# Minibinder mutations against the exodeoxyribonuclease 7 small subunit

The target was the exodeoxyribonuclease 7 small subunit from Cyanophyceae.

Target sequence: MSDSTRTSRRKSASVPNQEAWNYEVTVAKVEAIVNKIESGEMELASVFDEFNAAIEYLRQCENFLAQKRQQMNLVIHTLAEETESF

Starting binder: MSKSEEEKIAEALRSFLDEAQEELSKLLFSLYTLALRVVSKNSGDDDGEVREMLEQIKESFEKFYKKIKKQ

All structures here were computer models, and their effects on binding were predicted, not measured.

## Trial 1: Leu27 to Ile and Val50 to Ala

In the starting design, the first incumbent, binder Leu27 lay against the target's Val30 and Glu31, while binder Val50 only grazed the target's Leu44. Shortening Val50 to Ala and changing Leu27 to Ile was predicted to be harmless, with no real gain either, so the incumbent stayed. Ile27 brushed the target's Val27, Val30, Glu31 and Leu58, and Ala50 had no lasting contact. The lost packing apparently mattered little.

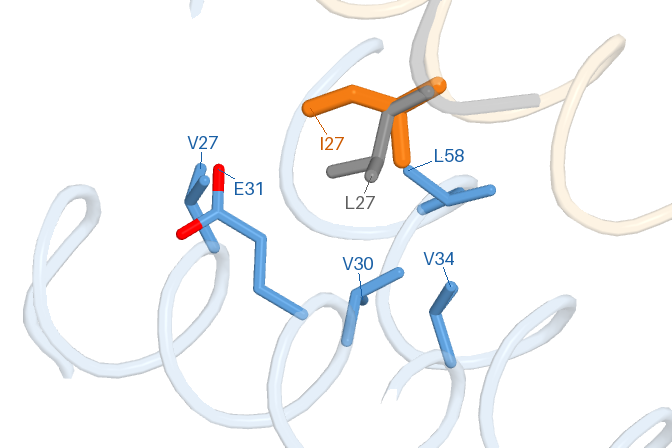
Leu27 to Ile near target Val27, Val30, Glu31 and Leu58, with the old side chain gray, the new one orange and target residues blue. Each close-up shows one of several predicted models, with close polar atoms joined by dashes; the discussion ignores those that don't recur across predictions.

## Trial 2: Leu27 to Phe

The same binder leucine, next to target Val30 and Glu31, became phenylalanine. Predicted affinity fell, and the incumbent was retained. The ring kept both neighbors and added target Val27 and Leu58, but binder Leu31 lost target Ile55 and binder Ser60 lost target Phe51. A side chain bulkier than Leu or Ile may have gained its contacts by disturbing the fit nearby.

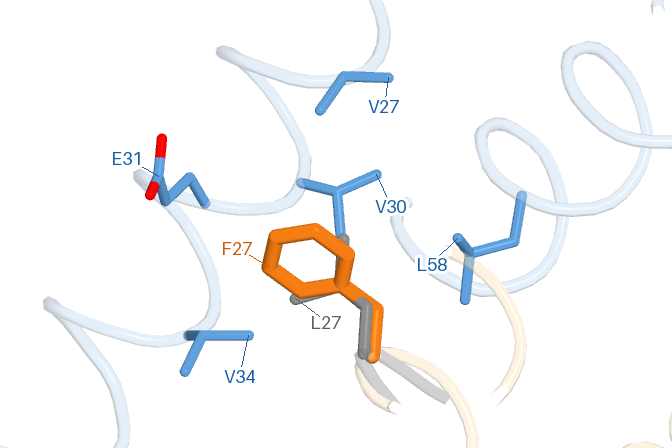
Leu27 to Phe beside target Val27, Val30, Glu31 and Leu58.

## Trial 3: Glu6 to Asp and Asp18 to Asn

Binder Glu6 made glancing contact with target Leu79, and binder Asp18 formed a salt bridge with target Arg69. With Asp at 6 and Asn at 18, the design scored level with the incumbent and did not replace it. Asp6 still skimmed Leu79, and Asn18 hydrogen-bonded to Arg69. A neutral acceptor of similar size seemed able to stand in for the carboxylate.

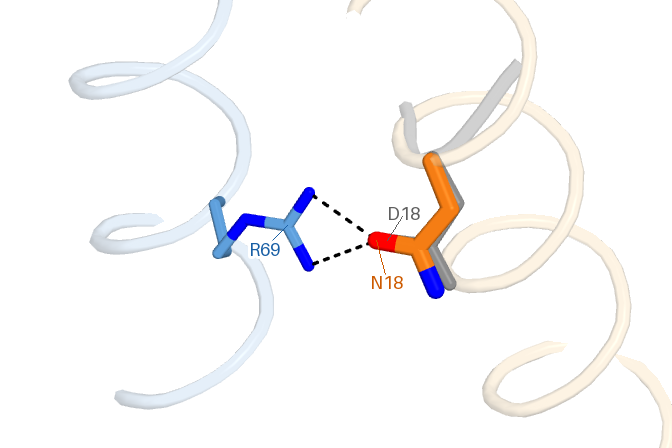
Asp18 to Asn beside target Arg69.

## Trial 4: Tyr32 to His and Val39 to Glu

Histidine replaced binder Tyr32, which lightly touched target Phe51, and glutamate replaced binder Val39, which rested on target Leu44. The variant came out behind in the prediction and was dropped. Neither new residue held a contact with the target, and binder Val38 lost target Ile37. A charge is a poor partner for leucine, which made Glu39 a plausible cause, though His32 could have contributed.

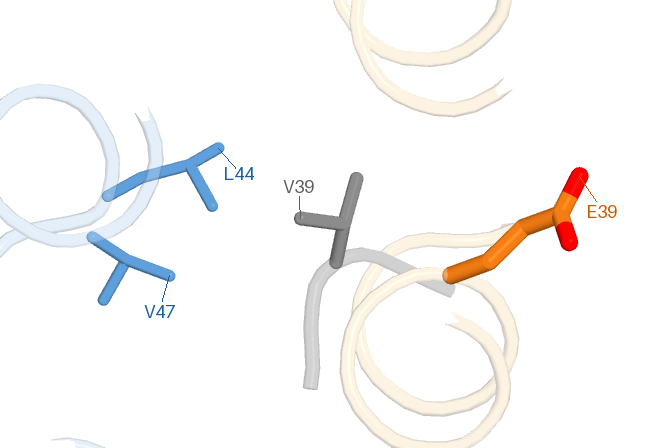
Val39 to Glu near target Leu44 and Val47.

## Trial 5: Ile57 to Asn and Gln71 to His

Ile57, on the binder's second helix, packed against the target's Phe48 and Phe51. It became asparagine, while the binder's terminal Gln71, faintly in contact with target Glu62, became histidine. Predicted affinity fell sharply, and both mutations were discarded. Asn57 traded the aromatic rings for a hydrogen bond to target Asn52, and His71 just reached target Arg69. Losing nonpolar cover over the phenylalanines was the likelier cause, although the mutations were not tested separately.

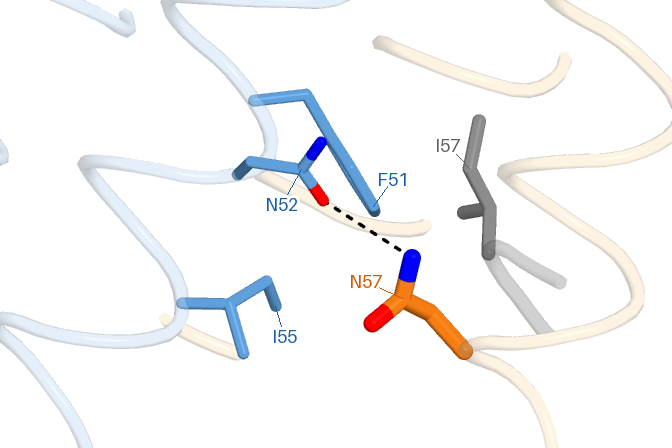
Ile57 to Asn near target Phe51, Asn52 and Ile55, with the old binder superposed on the new pose.

## Trial 6: Ala20 to Leu and Ile68 to Leu

Binder Ala20 sat against target Leu65, and binder Ile68 was at the limit of contact with target Glu62. Both became leucine. The pair scored above the incumbent and took its place. Leu20 kept Leu65 and extended to target Tyr23, Leu68 settled against Glu62, and binder Leu17 gained a backbone hydrogen bond with target Arg69. Leu20 probably filled nonpolar space that alanine had left open, but the gain could not be assigned to either leucine alone.

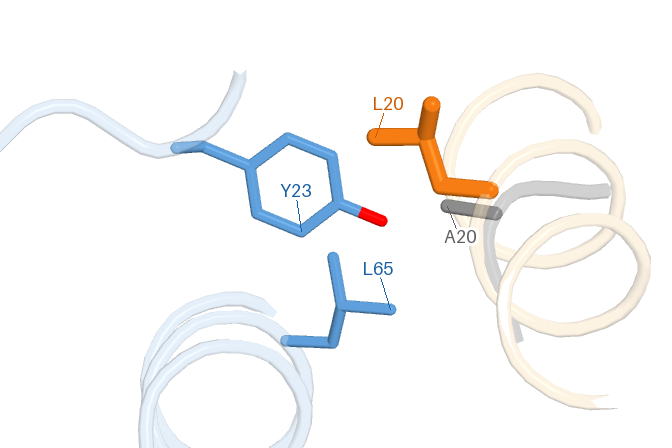
Ala20 to Leu beside target Tyr23 and Leu65.

## Trial 7: Val38 to Thr

In the new incumbent, binder Val38 leaned on target Val47. Changing it to threonine left predicted affinity essentially unchanged, and valine was kept. Thr38 contacted target Ile37 as well as Val47. Threonine has nearly the same branched shape as valine, and that shape may have mattered more here than the added hydroxyl.

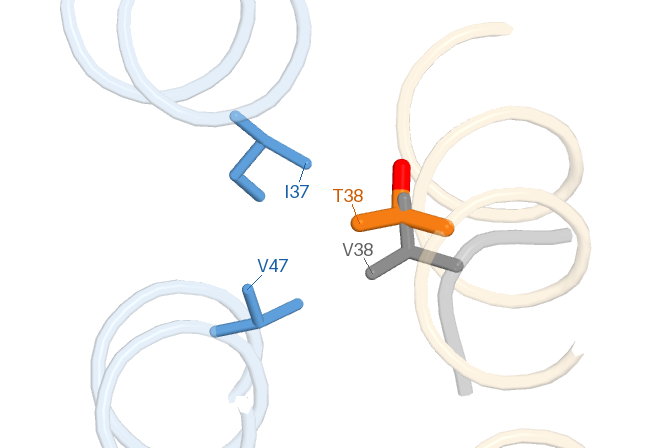
Val38 to Thr beside target Ile37 and Val47.

## Trial 8: Asp18 to Arg

Binder Asp18, the salt-bridge partner of target Arg69, was itself changed to arginine. This was predicted to be harmful and was not kept. Arg18 found no stable partner on the target, and binder Leu17 lost its backbone hydrogen bond with Arg69. Unlike Asp or Asn, arginine cannot accept a side-chain hydrogen bond from Arg69, and the like charges probably repelled.

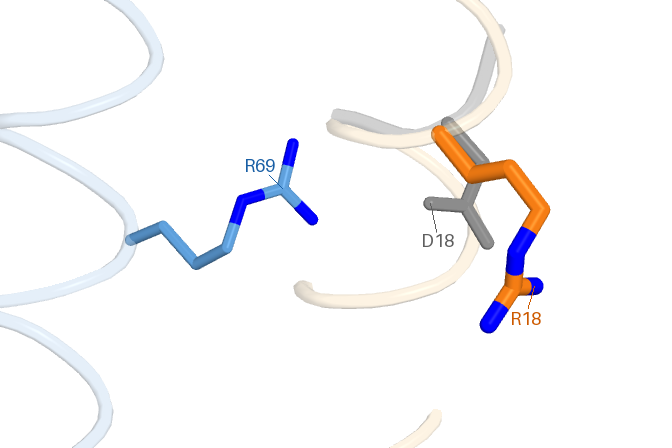
Asp18 to Arg near target Arg69.

## Trial 9: Asp18 to Tyr and Gln21 to Trp

Binder Asp18 and Gln21 both engaged target Arg69, by a salt bridge and a hydrogen bond respectively. The variant carrying Tyr18 and Trp21 scored below the incumbent, which remained. Tyr18 made no consistent contact, while Trp21 spread over target Leu65, Ala66 and Arg69. Binder Leu17 again lost its backbone hydrogen bond. The added aromatic surface apparently did not repay the loss of polar interactions around the arginine.

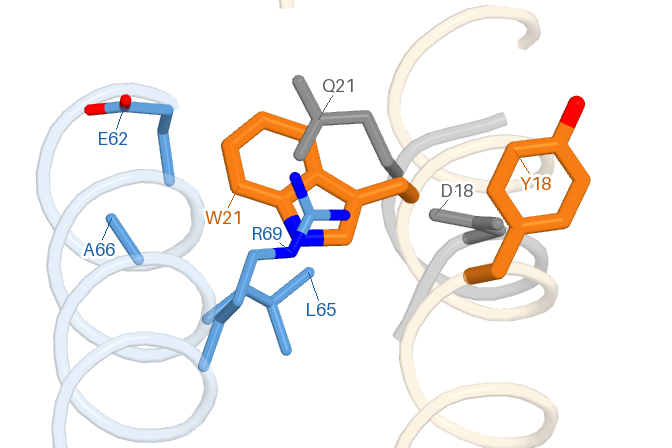
Gln21 to Trp and Asp18 to Tyr near target Glu62, Leu65, Ala66 and Arg69.

## Trial 10: Leu31 to Phe

Binder Leu31 nestled among the target's Val34, Phe51, Ala54 and Ile55. Phenylalanine in its place lowered predicted affinity, so the leucine stayed. The ring gave up Ile55 and reached target Val30 and Ile33. Farther away, binder Leu24 lost target Leu65 and binder Val39 lost target Leu44. The pocket seemed sized for leucine, with a larger residue unsettling the packing along the helix.

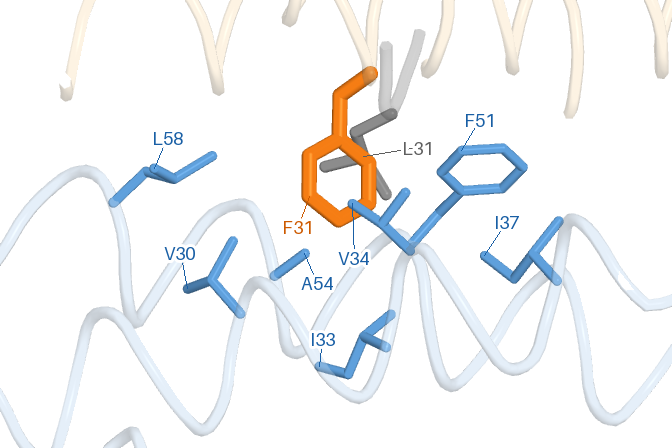
Leu31 to Phe among target Val30, Ile33, Val34, Phe51 and Ala54.

## Trial 11: Ala10 to Asn and Leu24 to Arg

Asparagine replaced binder Ala10, which touched target Ile76, and arginine replaced binder Leu24, which was surrounded by target Tyr23, Cys61, Glu62 and Leu65. The design came out far behind in the prediction and was rejected. The complex could not be modelled reliably, so no new contacts could be assigned. Forcing a long, charged side chain into the largely nonpolar site at 24 was a likely problem, with Asn10 a possible second one.

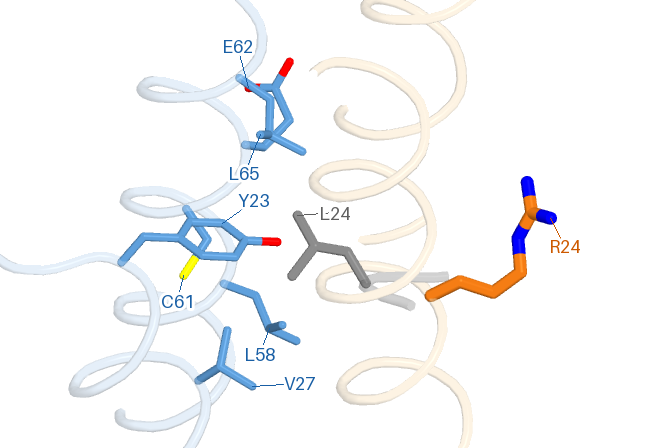
Leu24 to Arg, superposed on the earlier design's pose, among target Tyr23, Cys61, Glu62 and Leu65.

## Trial 12: Val50 to Leu

Binder Val50, in marginal contact with target Leu44, was enlarged to leucine. The variant scored below the incumbent and was set aside. Leu50 did pack against Leu44, but binder Val39 lost that residue, and binder Leu31 lost target Val34. Since alanine had been tolerated at 50 in trial 1, the larger side chain may simply have displaced an existing contact.

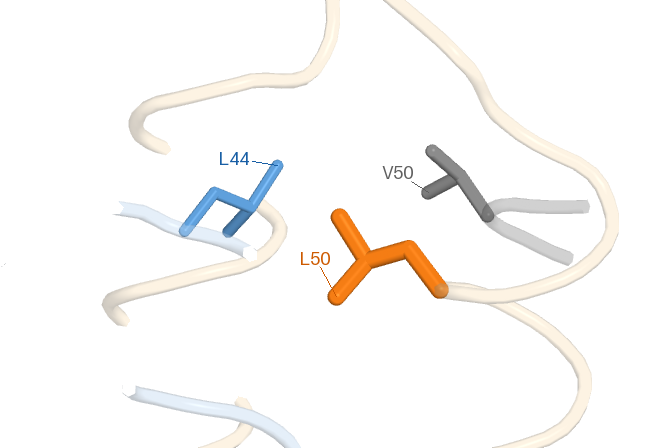
Val50 to Leu beside target Leu44.

## Trial 13: Leu24 to Arg and Phe64 to Val

Binder Leu24, in its pocket of target Tyr23, Cys61, Glu62 and Leu65, became arginine. Binder Phe64, which covered target Leu58, Arg59 and Glu62, became valine. Predicted affinity dropped steeply, leaving the incumbent in place. No trustworthy binding arrangement emerged. Arg24 was common to this trial and trial 11, which pointed to it as a cause, but it was never tested alone, and removing the ring at 64 may also have been costly.

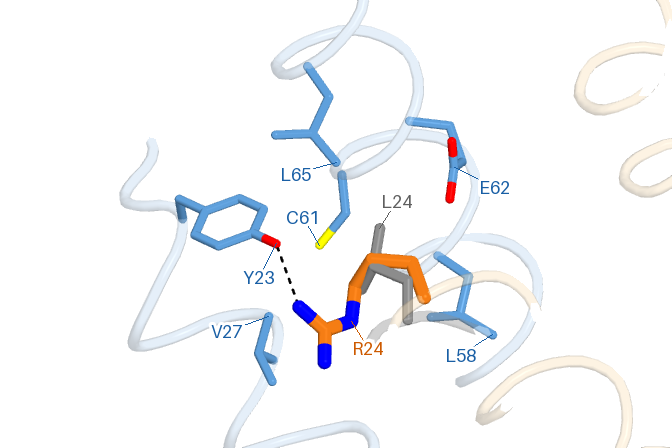
Leu24 to Arg with target Tyr23, Cys61, Glu62 and Leu65.

## Trial 14: Glu6 to Gln and Asn42 to Thr

At opposite ends of the binder's first helix, Glu6 lay on target Leu79 and Asn42 on target Leu44. Together, Gln6 and Thr42 were predicted to be harmful, and neither was carried forward. Each kept its predecessor's contact. Elsewhere, binder Leu31 shifted from target Ile55 toward Val30 and Leu58, and binder Val39 lost target Leu44. The contacts at the mutated positions did not explain the decline.

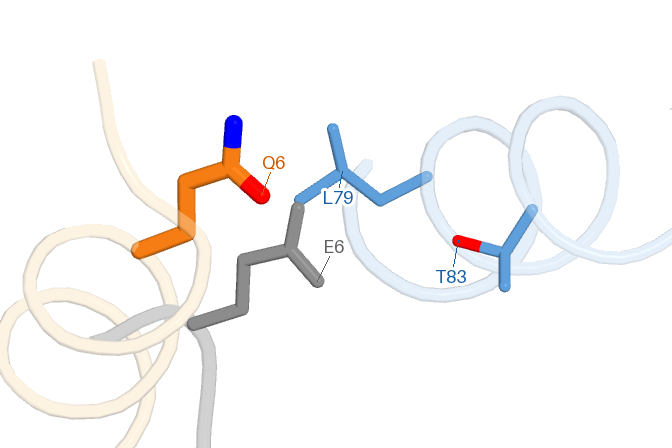
Glu6 to Gln near target Leu79 and Thr83.

## Trial 15: Phe64 to Tyr

This mutation added a hydroxyl to binder Phe64, whose ring lay across target Leu58, Arg59 and Glu62. The design scored far below the incumbent and was discarded. Tyr64 kept those neighbors and even hydrogen-bonded to the backbone of Leu58, but binder Leu31, Val39 and Ser60 lost target Ile55, Leu44 and Phe51, respectively. Accommodating the hydroxyl may have shifted the helices, though the contacts did not fully account for so large a drop.

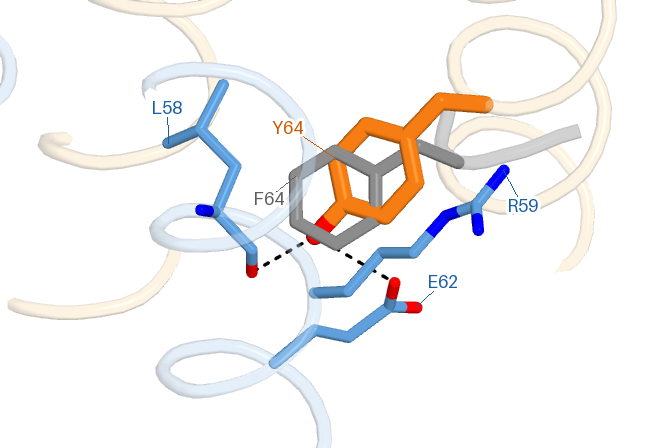
Phe64 to Tyr beside target Leu58, Arg59 and Glu62.

## Trial 16: Ile57 to Met

Binder Ile57, against target Phe48 and Phe51, became methionine. Predicted affinity rose, and this design became the incumbent. Met57 contacted the same rings, and binder Tyr32 now packed on Phe51 too. Methionine preserved the nonpolar character that asparagine had removed, and its flexible, unbranched chain probably fitted the aromatic surfaces better than isoleucine.

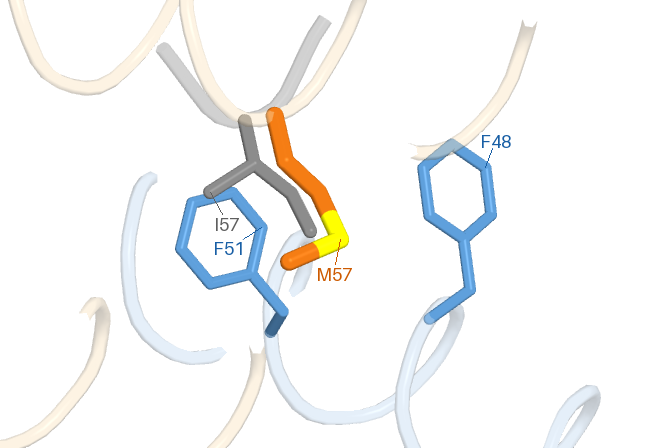
Ile57 to Met beside target Phe48 and Phe51.

## Trial 17: Leu28 to Tyr and Val39 to Met

Tyrosine replaced binder Leu28, which met target Leu58, and methionine replaced binder Val39, which met target Leu44. The combination was predicted to be very harmful and was not adopted. Tyr28 stayed on Leu58, but Met39 had no settled contact. Binder Tyr32 lost target Phe51, and binder Met57 lost target Phe48. Either larger residue could have crowded the interface and loosened the packing on those rings.

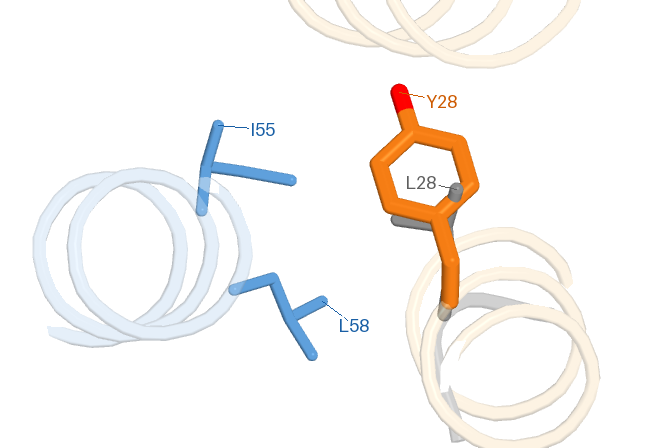
Leu28 to Tyr near target Ile55 and Leu58.

## Trial 18: Leu34 to Thr and Ser43 to Met

In the incumbent, binder Leu34 packed against target Glu38, while Ser43, in the binder's loop, had no regular target contact. With Thr34 and Met43, the design came out ahead in the prediction and became the new incumbent. Thr34 contacted target Val34, Ile37 and Glu38, whereas Met43 only brushed target Leu44. Binder Arg37 formed a salt bridge with Glu38, and binder Val39 gained target Val47. The smaller residue at 34 may have let the helix sit closer, although a contribution from Met43 could not be excluded.

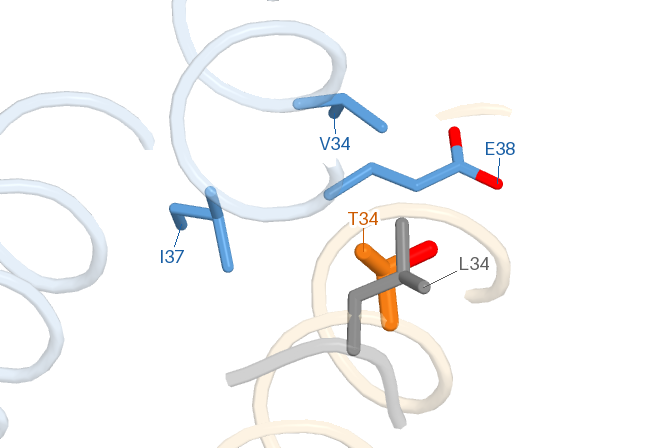
Leu34 to Thr beside target Val34, Ile37 and Glu38.

## Trial 19: Val39 to Asn and Leu54 to Tyr

Binder Val39, now against target Leu44, Val47 and Phe48, became asparagine, and binder Leu54, also on Phe48, became tyrosine. Predicted affinity fell, and the incumbent stood. Neither replacement maintained a target contact, and binder Val50 moved from Phe48 to Leu44. Thinner packing over this nonpolar patch probably explained the loss, with the share of each mutation unknown.

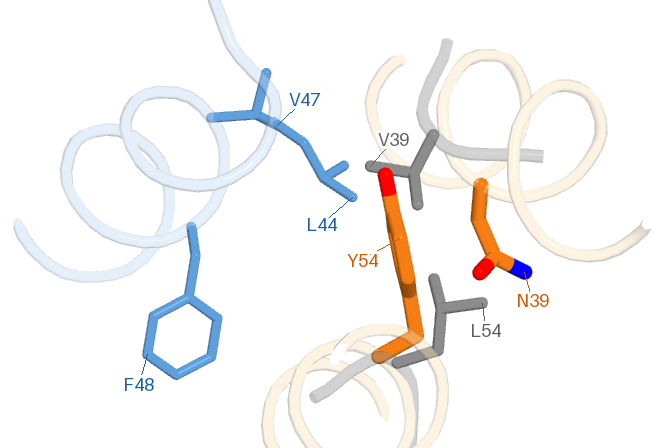
Val39 to Asn and Leu54 to Tyr near target Leu44, Val47 and Phe48.

## The final design

The best design came from trial 18. It carried Ala20 to Leu, Leu34 to Thr, Ser43 to Met, Ile57 to Met and Ile68 to Leu. Its predicted affinity was far above that of the starting design, and its interface was modelled with confidence.

Final binder: MSKSEEEKIAEALRSFLDELQEELSKLLFSLYTTALRVVSKNMGDDDGEVREMLEQMKESFEKFYKKLKKQ

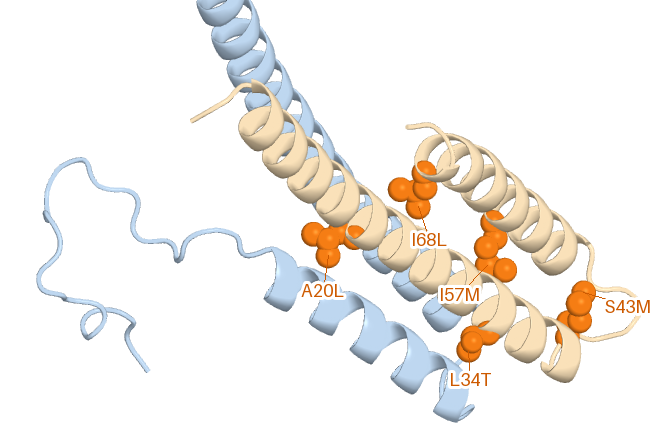
The final complex, with the target pale blue, the binder pale orange and side chains that differ from the start as orange spheres.

## What the predictions favored

The predictions favored closely fitted nonpolar side chains along the target's helices. On the binder's first helix, leucines at 20, 24, 27, 28 and 31 covered the surface that included target Tyr23, Val30, Val34, Phe51, Leu58 and Leu65. Binder Val39 covered target Leu44, Val47 and Phe48, and lost its contacts as Glu, Met or Asn, always in paired trials. On the second helix, methionine at 57 was preferred against target Phe48 and Phe51, and phenylalanine over tyrosine at 64. Leu20 with Leu68, and Thr34 with Met43, were supported only as pairs.

The target's charged residues were best met by complementary polar groups: Asp or Asn at binder position 18, together with Gln21, for target Arg69, and binder Arg37 and Lys67 for target Glu38 and Glu62.

The predictions argued against aromatic residues at binder positions 27 and 31, leucine at 50 and a positive charge at 18. Paired trials also cautioned against arginine at 24, asparagine at 57 and tyrosine at 28. An added contact was often not enough to raise predicted affinity when existing packing was lost elsewhere.